The target was a bacterial Fic family protein.

Target sequence: MEKLISRYNVLLEQYNDIIINAFDDKDFFEYTENLFTAHSCGIEGNSFSVNDTRELNEKGLNAILHNKSLLEAFEILDHFKAYEFAFSNIHQPLTENFIKELHSVLTSSTLKFTKNSEPGEYTTTDMAAGDTLFGDHKQNIELIPKLLEQTQLTMDRGELHPMLISAKFHYHFIYLHPFRDGNGRLGRLLSNYILAQKKHPLVIIRSEEKEKYIEALKASKRHRDTSPMETFFFETAIERMTHEIAQKKNLTQNFFLKLKPSQQAEGNKTGEKEDNEREIRNRGRRR

Starting binder sequence: SDRPLSPPERDYQRVLARLRRALARASRRSRRTGRPAILERDDFLELLDAFLAAREADVRAGGGRSDAYFDRFNAIYNGFRSA

Backbone model:
């Protein structure tokens, strides 16, 4: 764990310099919002791609929704509203009223129709999924506020790494499972709210990584140890930051090499350019 | 009846004992430092996991005990907070 935290901290410093400080804040916010929304809804079975999600965000229901249900579109639009609500209130403490309001926004267009349940209210029935036994709905009335309070106290003390705080919170929130639906999306959004309050980049779990994410949760539960979830959070963040840094450096490197006439004037640009592009494509992770 | 505690009941009792020990540690830290006595997050999260594990074993053994043991857990925790 200590080596993984050290790798993350070193990489985060580079990421802040190369990515965060280099983008316009609005462009980075919109990129991140679209990426997170598409993947978080995708984990729950929504068919919208990142591009479909961006188009829906830009055009609203005027976007062309080929082979998409209106219900899926409302899930995406509600997720944008919840994301923007959370980040507009980024300095608010993590309270029971806050998570209920966030749940209400997140599920406002869908929950009554799909589950006959009120947005923002805890479930009144016990929840289960396959062999997974979630928290007792009556006990959750007491346990959820305690989890939130203890998480906020830890954030306020500043003694634990924000990624550890976020991963531990996520695991416990998911397995308490206090709402009728939307617990996955809400849990991921709250985990990123914790990170954003601490000025850490979001953990964006790609929908293609769903099986690894679910296994990290299951392994944490089997071992009664959040280390698998913590490891998954760090590895996911490291992978995203590494990829985005490499993409930025590749584009910058290619453009500057192309604009340096002295190197191109030497008459060895055709073969060497082709070989350099192959070597650049092979260094580090590429998407 | 003189029936011994079942395995789930023993697990719940261990959780309650762990809770009392964690609160005693918090009280000692408070007296030493002058800061308010609070349960550390890691102690709370470990106790939460332990309770949920005991509940899972209880449910597999037929269930029905978790509400009574949660009421005890909650009473001990809330009593500490009120003091």
């Amino acid at each position: 764990m200590e080596k993984l935290i050290s790798r993350y901290n070193v990489l985060l410093e580079q990421y802040n310099d190369i990515i965060i400080n280099a983008f316009d804040d609005k462009d980075f916010f919109e990129y991140t919002e679209n990426l997170f929304t598409a993947h978080s809804c995708g984990i729950e079975g929504n068919s919208f791609s990142v591009n479909d999600t961006r188009e829906l965000n830009e055009k609203g229901l005027n976007a062309i929704l080929h082979n998409k249900s209106l219900l899926e579109a409302f899930e995406i639009l509600d997720h944008f509203k919840a994301y923007e609500f959370a980040f507009s209130n980024i300095h608010q403490p993590l309270t029971e009223n806050f998570i209920k309001e966030l749940h209400s926004v997140l599920t406002s267009s869908t929950l009554k129709f799909t589950k006959n349940s009120e947005p923002g209210e805890y479930t009144t029935t016990d929840m289960a999924a396959g062999d997974t036994l979630f928290g007792d709905h009556k006990q959750n009335i007491e346990l959820i506020p305690k989890l939130l309070e203890q998480t906020q106290l830890t954030m306020d003390r500043g003694e634990l790494h924000p990624m550890l705080i976020s991963a531990k919170f996520h695991y416990h929130f998911i397995y308490l499972h206090p709402f009728r639906d939307g617990n996955g999306r809400l849990g991921r959004l709250l985990s990123n709210y914790i990170l954003a309050q601490k000025k850490h980049p979001l953990v964006i779990i790609r929908s293609e990584e769903k099986e690894k994410y679910i296994e990290a949760l299951k392994a944490s539960k089997r071992h009664r140890d959040t280390s698998p979830m913590e490891t998954f959070f760090f590895e996911t963040a490291i992978e995203r930051m590494t990829h985005e840094i490499a993409q930025k450096k590749n584009l910058t490197q290619n453009f500057f090499l192309k604009l340096k006439p002295s190197q191109q004037a030497e008459g060895n640009k055709t073969g060497e350019k082709e070989d350099n592009e192959r070597e650049i494509r092979n260094r580090g992770r590429r998407r | 009846s003189d029936r011994p505690l079942s395995p789930p009941e023993r697990d719940y009792q261990r959780v309650l004992a762990r809770l009392r020990r964690a609160l005693a540690r918090a009280s000692r830290r408070s007296r030493r430092t002058g800061r308010p006595a609070i349960l550390e997050r890691d102690d709370f999260l470990e106790l939460l996991d332990a309770f949920l594990a005991a509940r899972e074993a209880d449910v597999r053994a037929g269930g029905g005990r978790s509400d009574a043991y949660f009421d005890r857990f909650n009473a001990i925790y809330n009593g500490f907070r009120s003091a």

All structures and outcomes described here were predicted by a model, and none was measured in an experiment.

## Step 1: Asn78Ala

Per the model, binding moved downward from the starting design after the binder replacement Asn78Ala. Asn78, in helix 3, had hydrogen-bonded to target Lys146, whereas alanine made no lasting contact. Binder Asn74 also lost its bond to Lys146, turning to target Glu142, and binder Tyr77 lost its bond to target Gln150. The amide may therefore have supported a wider polar network. The starting design remained the best so far.

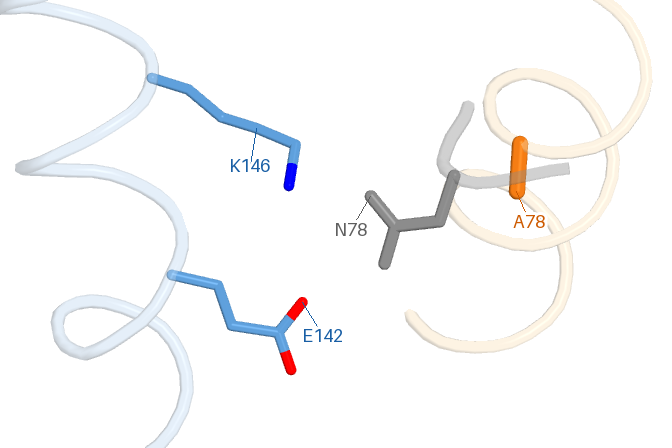
Asn78Ala is shown with target Glu142 and Lys146, with the old side chain in gray, the new one in orange and target residues in blue. Each close-up shows one of several predicted models, with close polar atoms joined by dashes; the discussion ignores those that don't recur across predictions.

## Step 2: Arg72Leu

Arg72Leu greatly weakened predicted binding. Binder Arg72, in helix 3, had no stable contact with the target, yet the variant could not be placed reliably. The contacts did not explain this loss, and arginine stayed.

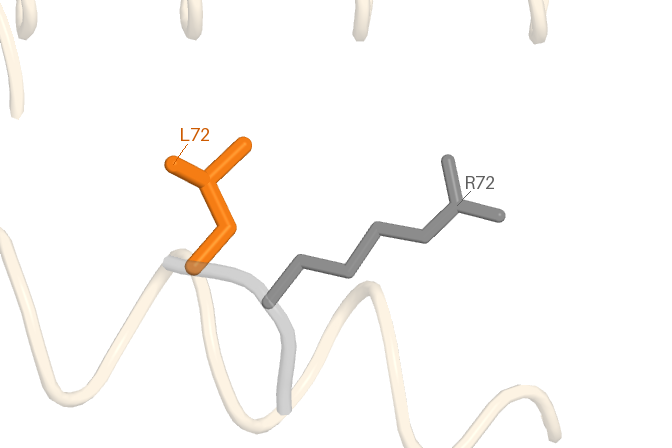
Arg72Leu is shown laid onto the earlier design's pose, with no target residue near enough to draw.

## Step 3: Asn74His

The binder received Asn74His, and the predicted outcome was a large decline in binding. Asn74, in helix 3, had rested against target Glu142 and hydrogen-bonded to target Lys146. Histidine kept these contacts and added a bond to Glu142, while binder Asp49 gained one to target Tyr171. The decline was not evident from the contacts, although the larger ring may have fitted poorly. The replacement was dropped.

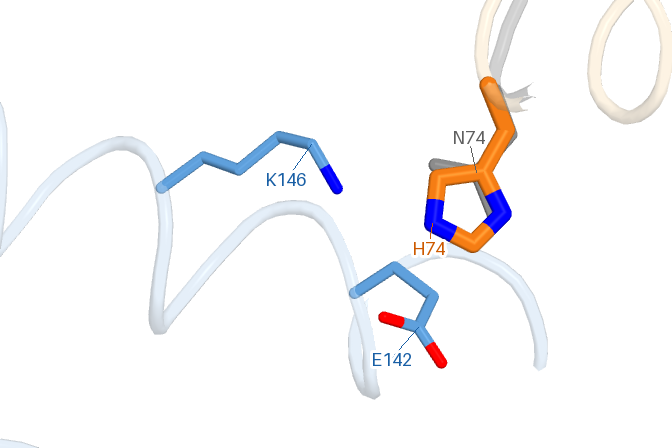
Asn74His is shown with target Glu142 and Lys146.

## Step 4: Tyr77Phe

After Tyr77Phe, modelled binding moved neither clearly up nor down from the best design so far. Binder Tyr77, in helix 3, had lain against target Lys146 and hydrogen-bonded to target Gln150. Phenylalanine, lacking the hydroxyl, lost the bond but kept the packing, which suggested that the hydroxyl contributed little. With nothing gained, tyrosine was retained.

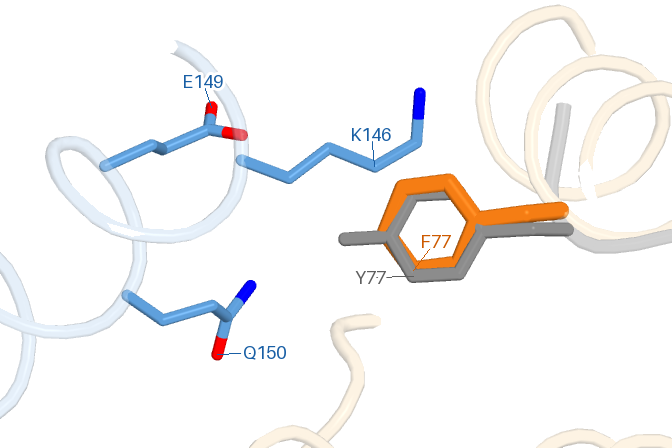
Tyr77Phe is shown with target Lys146, Glu149 and Gln150.

## Step 5: Asn74Tyr

Asn74Tyr sharply weakened computed binding. Tyrosine stayed against target Glu142 and hydrogen-bonded to it, but gave up the asparagine's bond to target Lys146. Further along helix 3, binder Tyr77 and Asn78 lost their bonds to target Gln150 and Lys146, respectively. As with histidine, a ring seemed hard to accommodate here, and it was not kept.

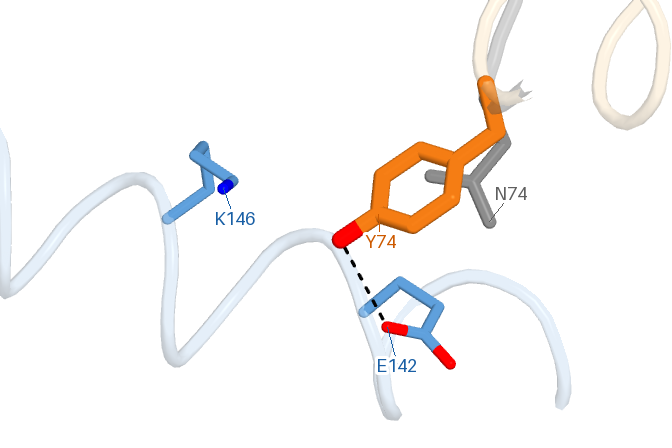
Asn74Tyr is shown with target Glu142 and Lys146.

## Step 6: Leu52Glu

Leu52Glu was introduced into the binder, and the result was a steep decline in predicted binding. Leu52, in helix 2, had made a nonpolar contact with target Leu176, and the glutamate variant yielded no dependable bound arrangement. Moving a carboxylate out of water and against a leucine is generally costly, which probably accounted for the loss. Leucine stayed.

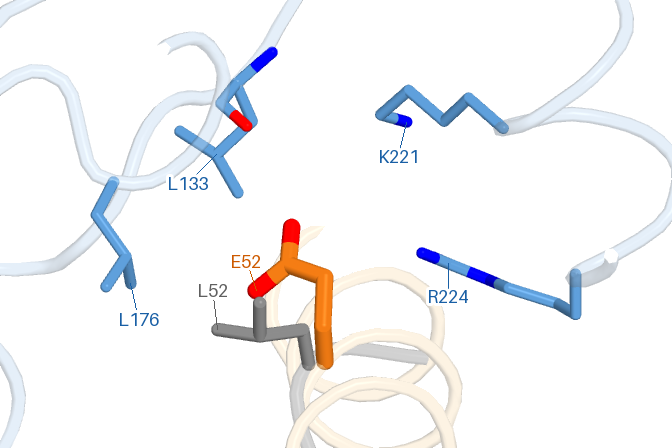
Leu52Glu is shown laid onto the earlier design's pose, with target Leu133, Leu176, Lys221 and Arg224.

## Step 7: Tyr77Ala

Per the model, binding after Tyr77Ala fell below that of the best design so far. Alanine lost both the packing against target Lys146 and the bond to target Gln150. Binder Asn78 also let go of Lys146, and binder Arg81 lost its salt bridge to target Glu149. New contacts, including binder Phe51 against target Gln139, evidently did not compensate. Since phenylalanine had been tolerated, the ring appeared to be the useful part of Tyr77, which was kept.

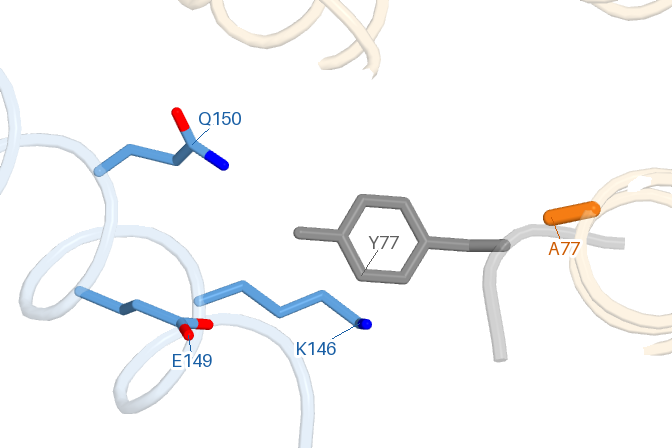
Tyr77Ala is shown with target Lys146, Glu149 and Gln150.

## Step 8: Leu48Met

Leu48Met weakened predicted binding by a wide margin. Binder Leu48, in helix 2, had nestled among target Leu143, His172 and Leu176. With methionine, the binder's placement became uncertain. Both residues are hydrophobic, so this patch may have needed the branched shape of leucine over a longer, more flexible chain. The replacement was discarded.

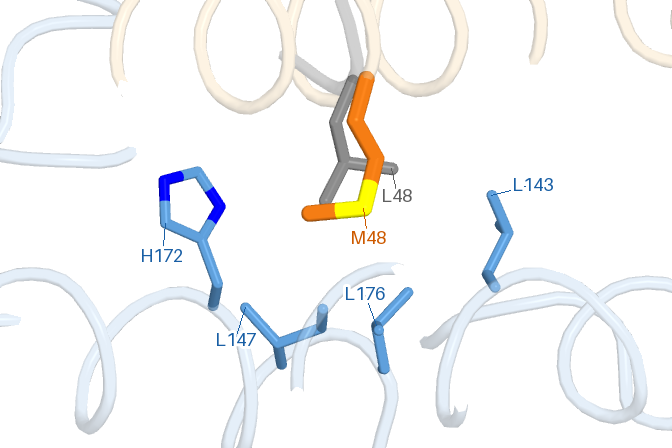
Leu48Met is shown with target Leu143, Leu147, His172 and Leu176.

## Step 9: Asp49Lys

The binder was given Asp49Lys, and computed binding declined severely. Asp49, in helix 2, had hydrogen-bonded to target His172 and sat against target Arg224. No trustworthy complex emerged with lysine. The charge reversal plausibly removed a hydrogen-bond acceptor and set a positive group beside the arginine. Aspartate was retained.

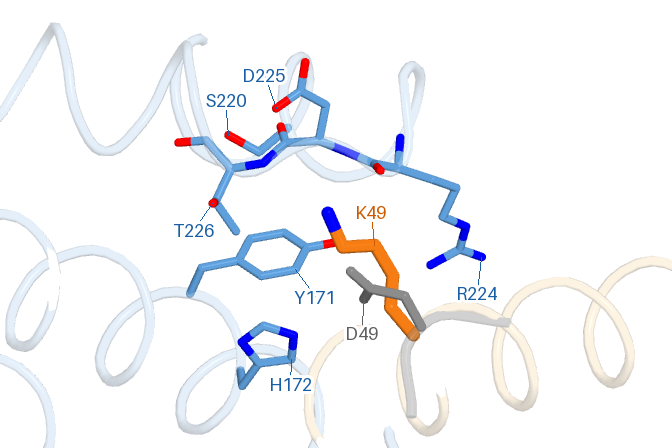
Asp49Lys is shown laid onto the earlier design's pose, with target residues including Tyr171, His172 and Arg224.

## Step 10: Asn74Glu

Modelled binding moved downward from the best design so far after Asn74Glu. Glutamate turned the hydrogen bond with target Lys146 into a salt bridge, and binder Asp49 gained a bond to target Tyr171. However, the new side chain also lay against target Glu142, which carries the same charge. That repulsion, or the added length, may have outweighed the salt bridge. Asparagine again stayed.

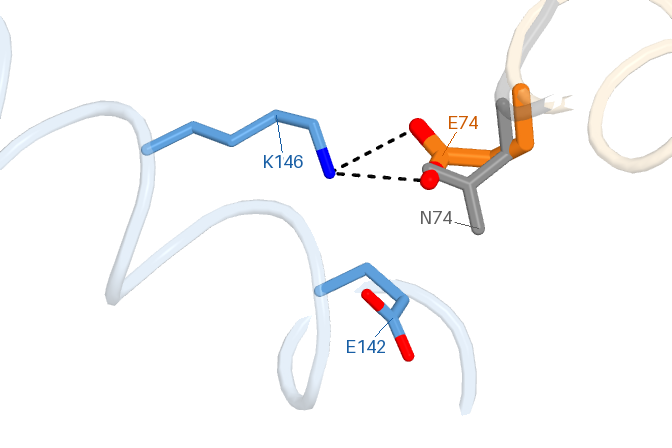
Asn74Glu is shown with target Glu142 and Lys146.

## Step 11: Ser66Ala

Ser66Ala strongly weakened predicted binding. Binder Ser66, in helix 3, had hydrogen-bonded to target Gln139, which alanine only grazed. Binder Asp67 lost its own bond to Gln139, and binder Leu48 came away from target Leu176. Unlike the hydroxyl of Tyr77, this one seemed to help seat the binder, and serine was kept.

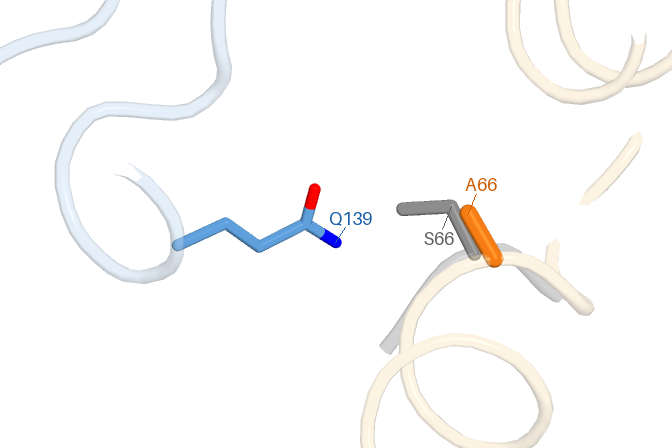
Ser66Ala is shown with target Gln139.

## Step 12: Glu40Asp

Glu40Asp was made in the binder, and the predicted outcome was essentially no change in binding. Glu40, in the loop before helix 2, had only brushed target Gln150 and Arg157. The shorter aspartate kept the charge but held no persistent contact, so those glancing contacts probably mattered little. The starting design was still the best so far.

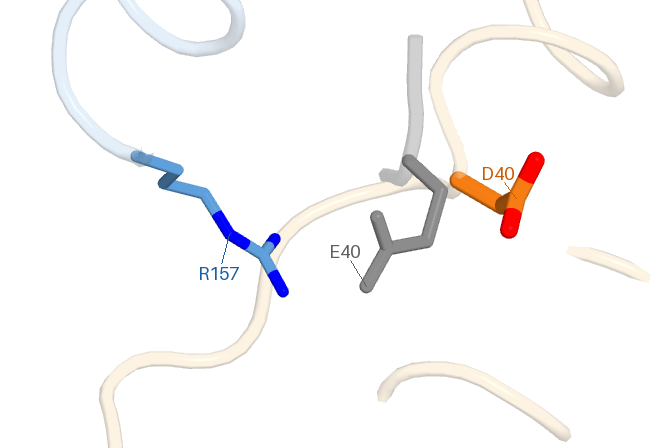
Glu40Asp is shown with target Arg157.

## Step 13: Phe70His

Per the model, binding moved upward after Phe70His. Binder Phe70, in helix 3, had packed against target Gln139, Glu142 and Leu143. Histidine preserved that packing and added a hydrogen bond to the backbone of Gln139. A ring with polar nitrogens appeared to suit this partly polar surface.

Elsewhere, binder Asp49 and Tyr77 gained bonds to target Tyr171 and Glu149, respectively. Binder Arg35 no longer sat near the like-charged target Arg157, while binder Phe44 lost contact with target Leu147. These shifts may also have affected the result. The variant became the best design so far.

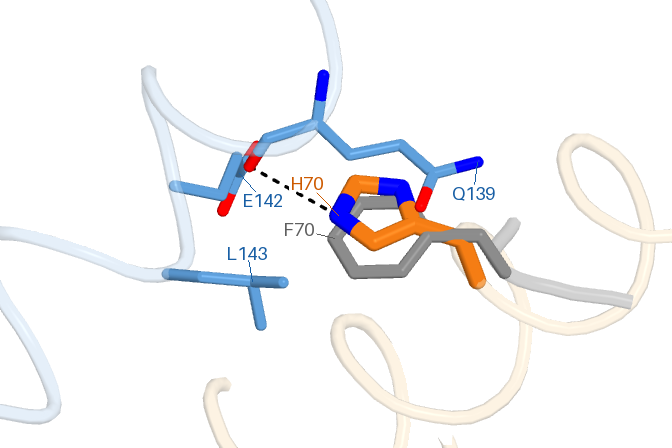
Phe70His is shown with target Gln139, Glu142 and Leu143.

## Step 14: Arg41Phe

Arg41Phe, added to the His70 design, improved predicted binding. Binder Arg41, in helix 2, had lain against target Gln150, Thr154 and Ile165 and hydrogen-bonded to the Ile165 backbone. Phenylalanine gave up that bond but kept the packing and extended it to target Thr151, Leu160 and Lys168. Binder Phe44 regained target Leu147, while binder Asp49 lost its bond to target Tyr171.

Leucine, isoleucine, threonine methyl groups and the stem of a lysine all offer nonpolar surface, which probably favored an aromatic ring over a charged group. The replacement was carried forward.

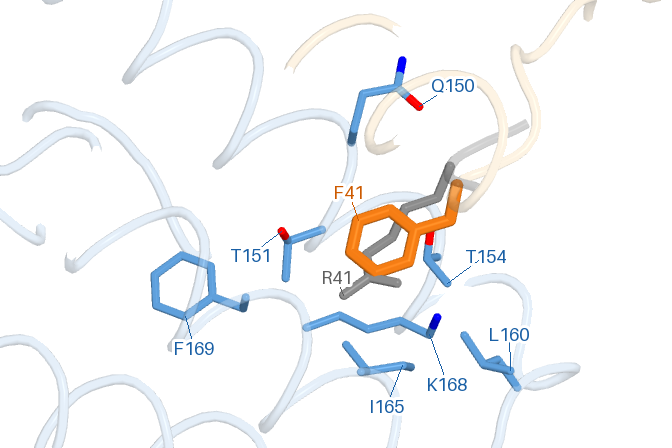
Arg41Phe is shown with target Gln150, Thr151, Thr154, Leu160, Ile165, Lys168 and Phe169.

## Step 15: Leu39Phe

Leu39Phe was made in the binder carrying Phe41 and His70, and the computed outcome was an improvement in binding. In that design, loop residue Leu39 had only skimmed target Gln150 and Arg157. Phenylalanine settled against Gln150, perhaps because its broad face reached further.

Distant contacts also changed. Target Arg224 exchanged its salt bridge with binder Asp49 for one with binder Asp11, and Asp49 hydrogen-bonded to target His172. Binder Phe51 took over from Leu48 against target Leu143, and binder Glu40 lost a salt bridge to target Arg157. The benefit may thus have extended beyond the local packing. This variant became the best design so far.

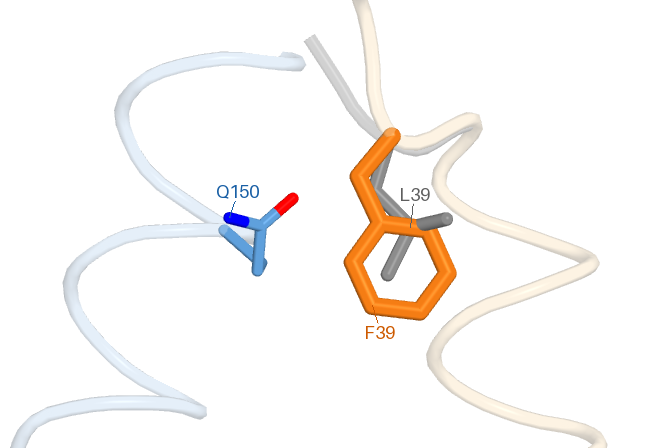
Leu39Phe is shown with target Gln150.

## Step 16: Asn74Trp

After Asn74Trp, modelled binding dropped far below that of the best design so far. In that design, binder Asn74 had hydrogen-bonded to target Glu142 and Lys146. Tryptophan replaced these bonds with packing, reached target Leu143 and bonded to target Gln139. Among other shifts, the salt bridge from binder Asp11 to target Arg224 disappeared. Every replacement tried at position 74 was larger than asparagine and fared worse, the rings most of all, which suggested a need for a compact polar residue. Tryptophan was not kept.

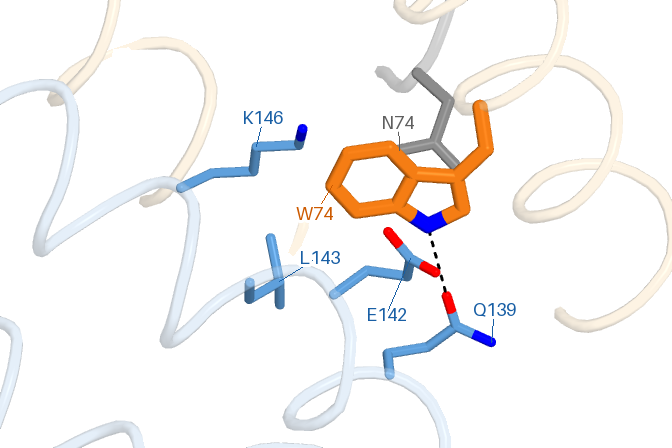
Asn74Trp is shown with target Gln139, Glu142, Leu143 and Lys146.

## The final design

The best design overall came from step 15 and combined Leu39Phe, Arg41Phe and Phe70His. Its predicted binding was far better than that of the starting design, and its interface was modelled with confidence.

Final binder sequence: SDRPLSPPERDYQRVLARLRRALARASRRSRRTGRPAIFEFDDFLELLDAFLAAREADVRAGGGRSDAYHDRFNAIYNGFRSA

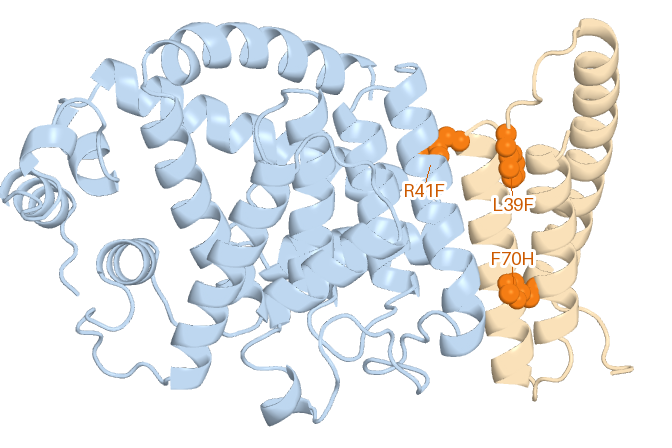
The whole final complex is shown with the target in pale blue, the binder in pale orange and the side chains that differ from the start as orange spheres.

## What the target wanted from a binder

The predictions favored hydrophobic packing along binder helix 2 and the loop before it. Phenylalanine was preferred at position 39, against target Gln150, and at position 41, among target Thr151, Thr154, Leu160 and Lys168. Leucine was favored at positions 48 and 52, near target His172 and Leu176, and aspartate at position 49, where it could bond to His172.

Along binder helix 3, the predictions favored more polar chemistry: serine at position 66 and histidine at 70 facing target Gln139, and asparagines at 74 and 78 near target Lys146. Position 77 appeared to need an aromatic ring, with or without a hydroxyl. Loop position 40 accepted either acidic residue.

The predictions argued against rings or glutamate at binder position 74, methionine at 48, lysine at 49, glutamate at 52, and trimming positions 66, 77 or 78 to alanine. They also favored keeping Arg72 over leucine, even though it made no lasting contact with the target.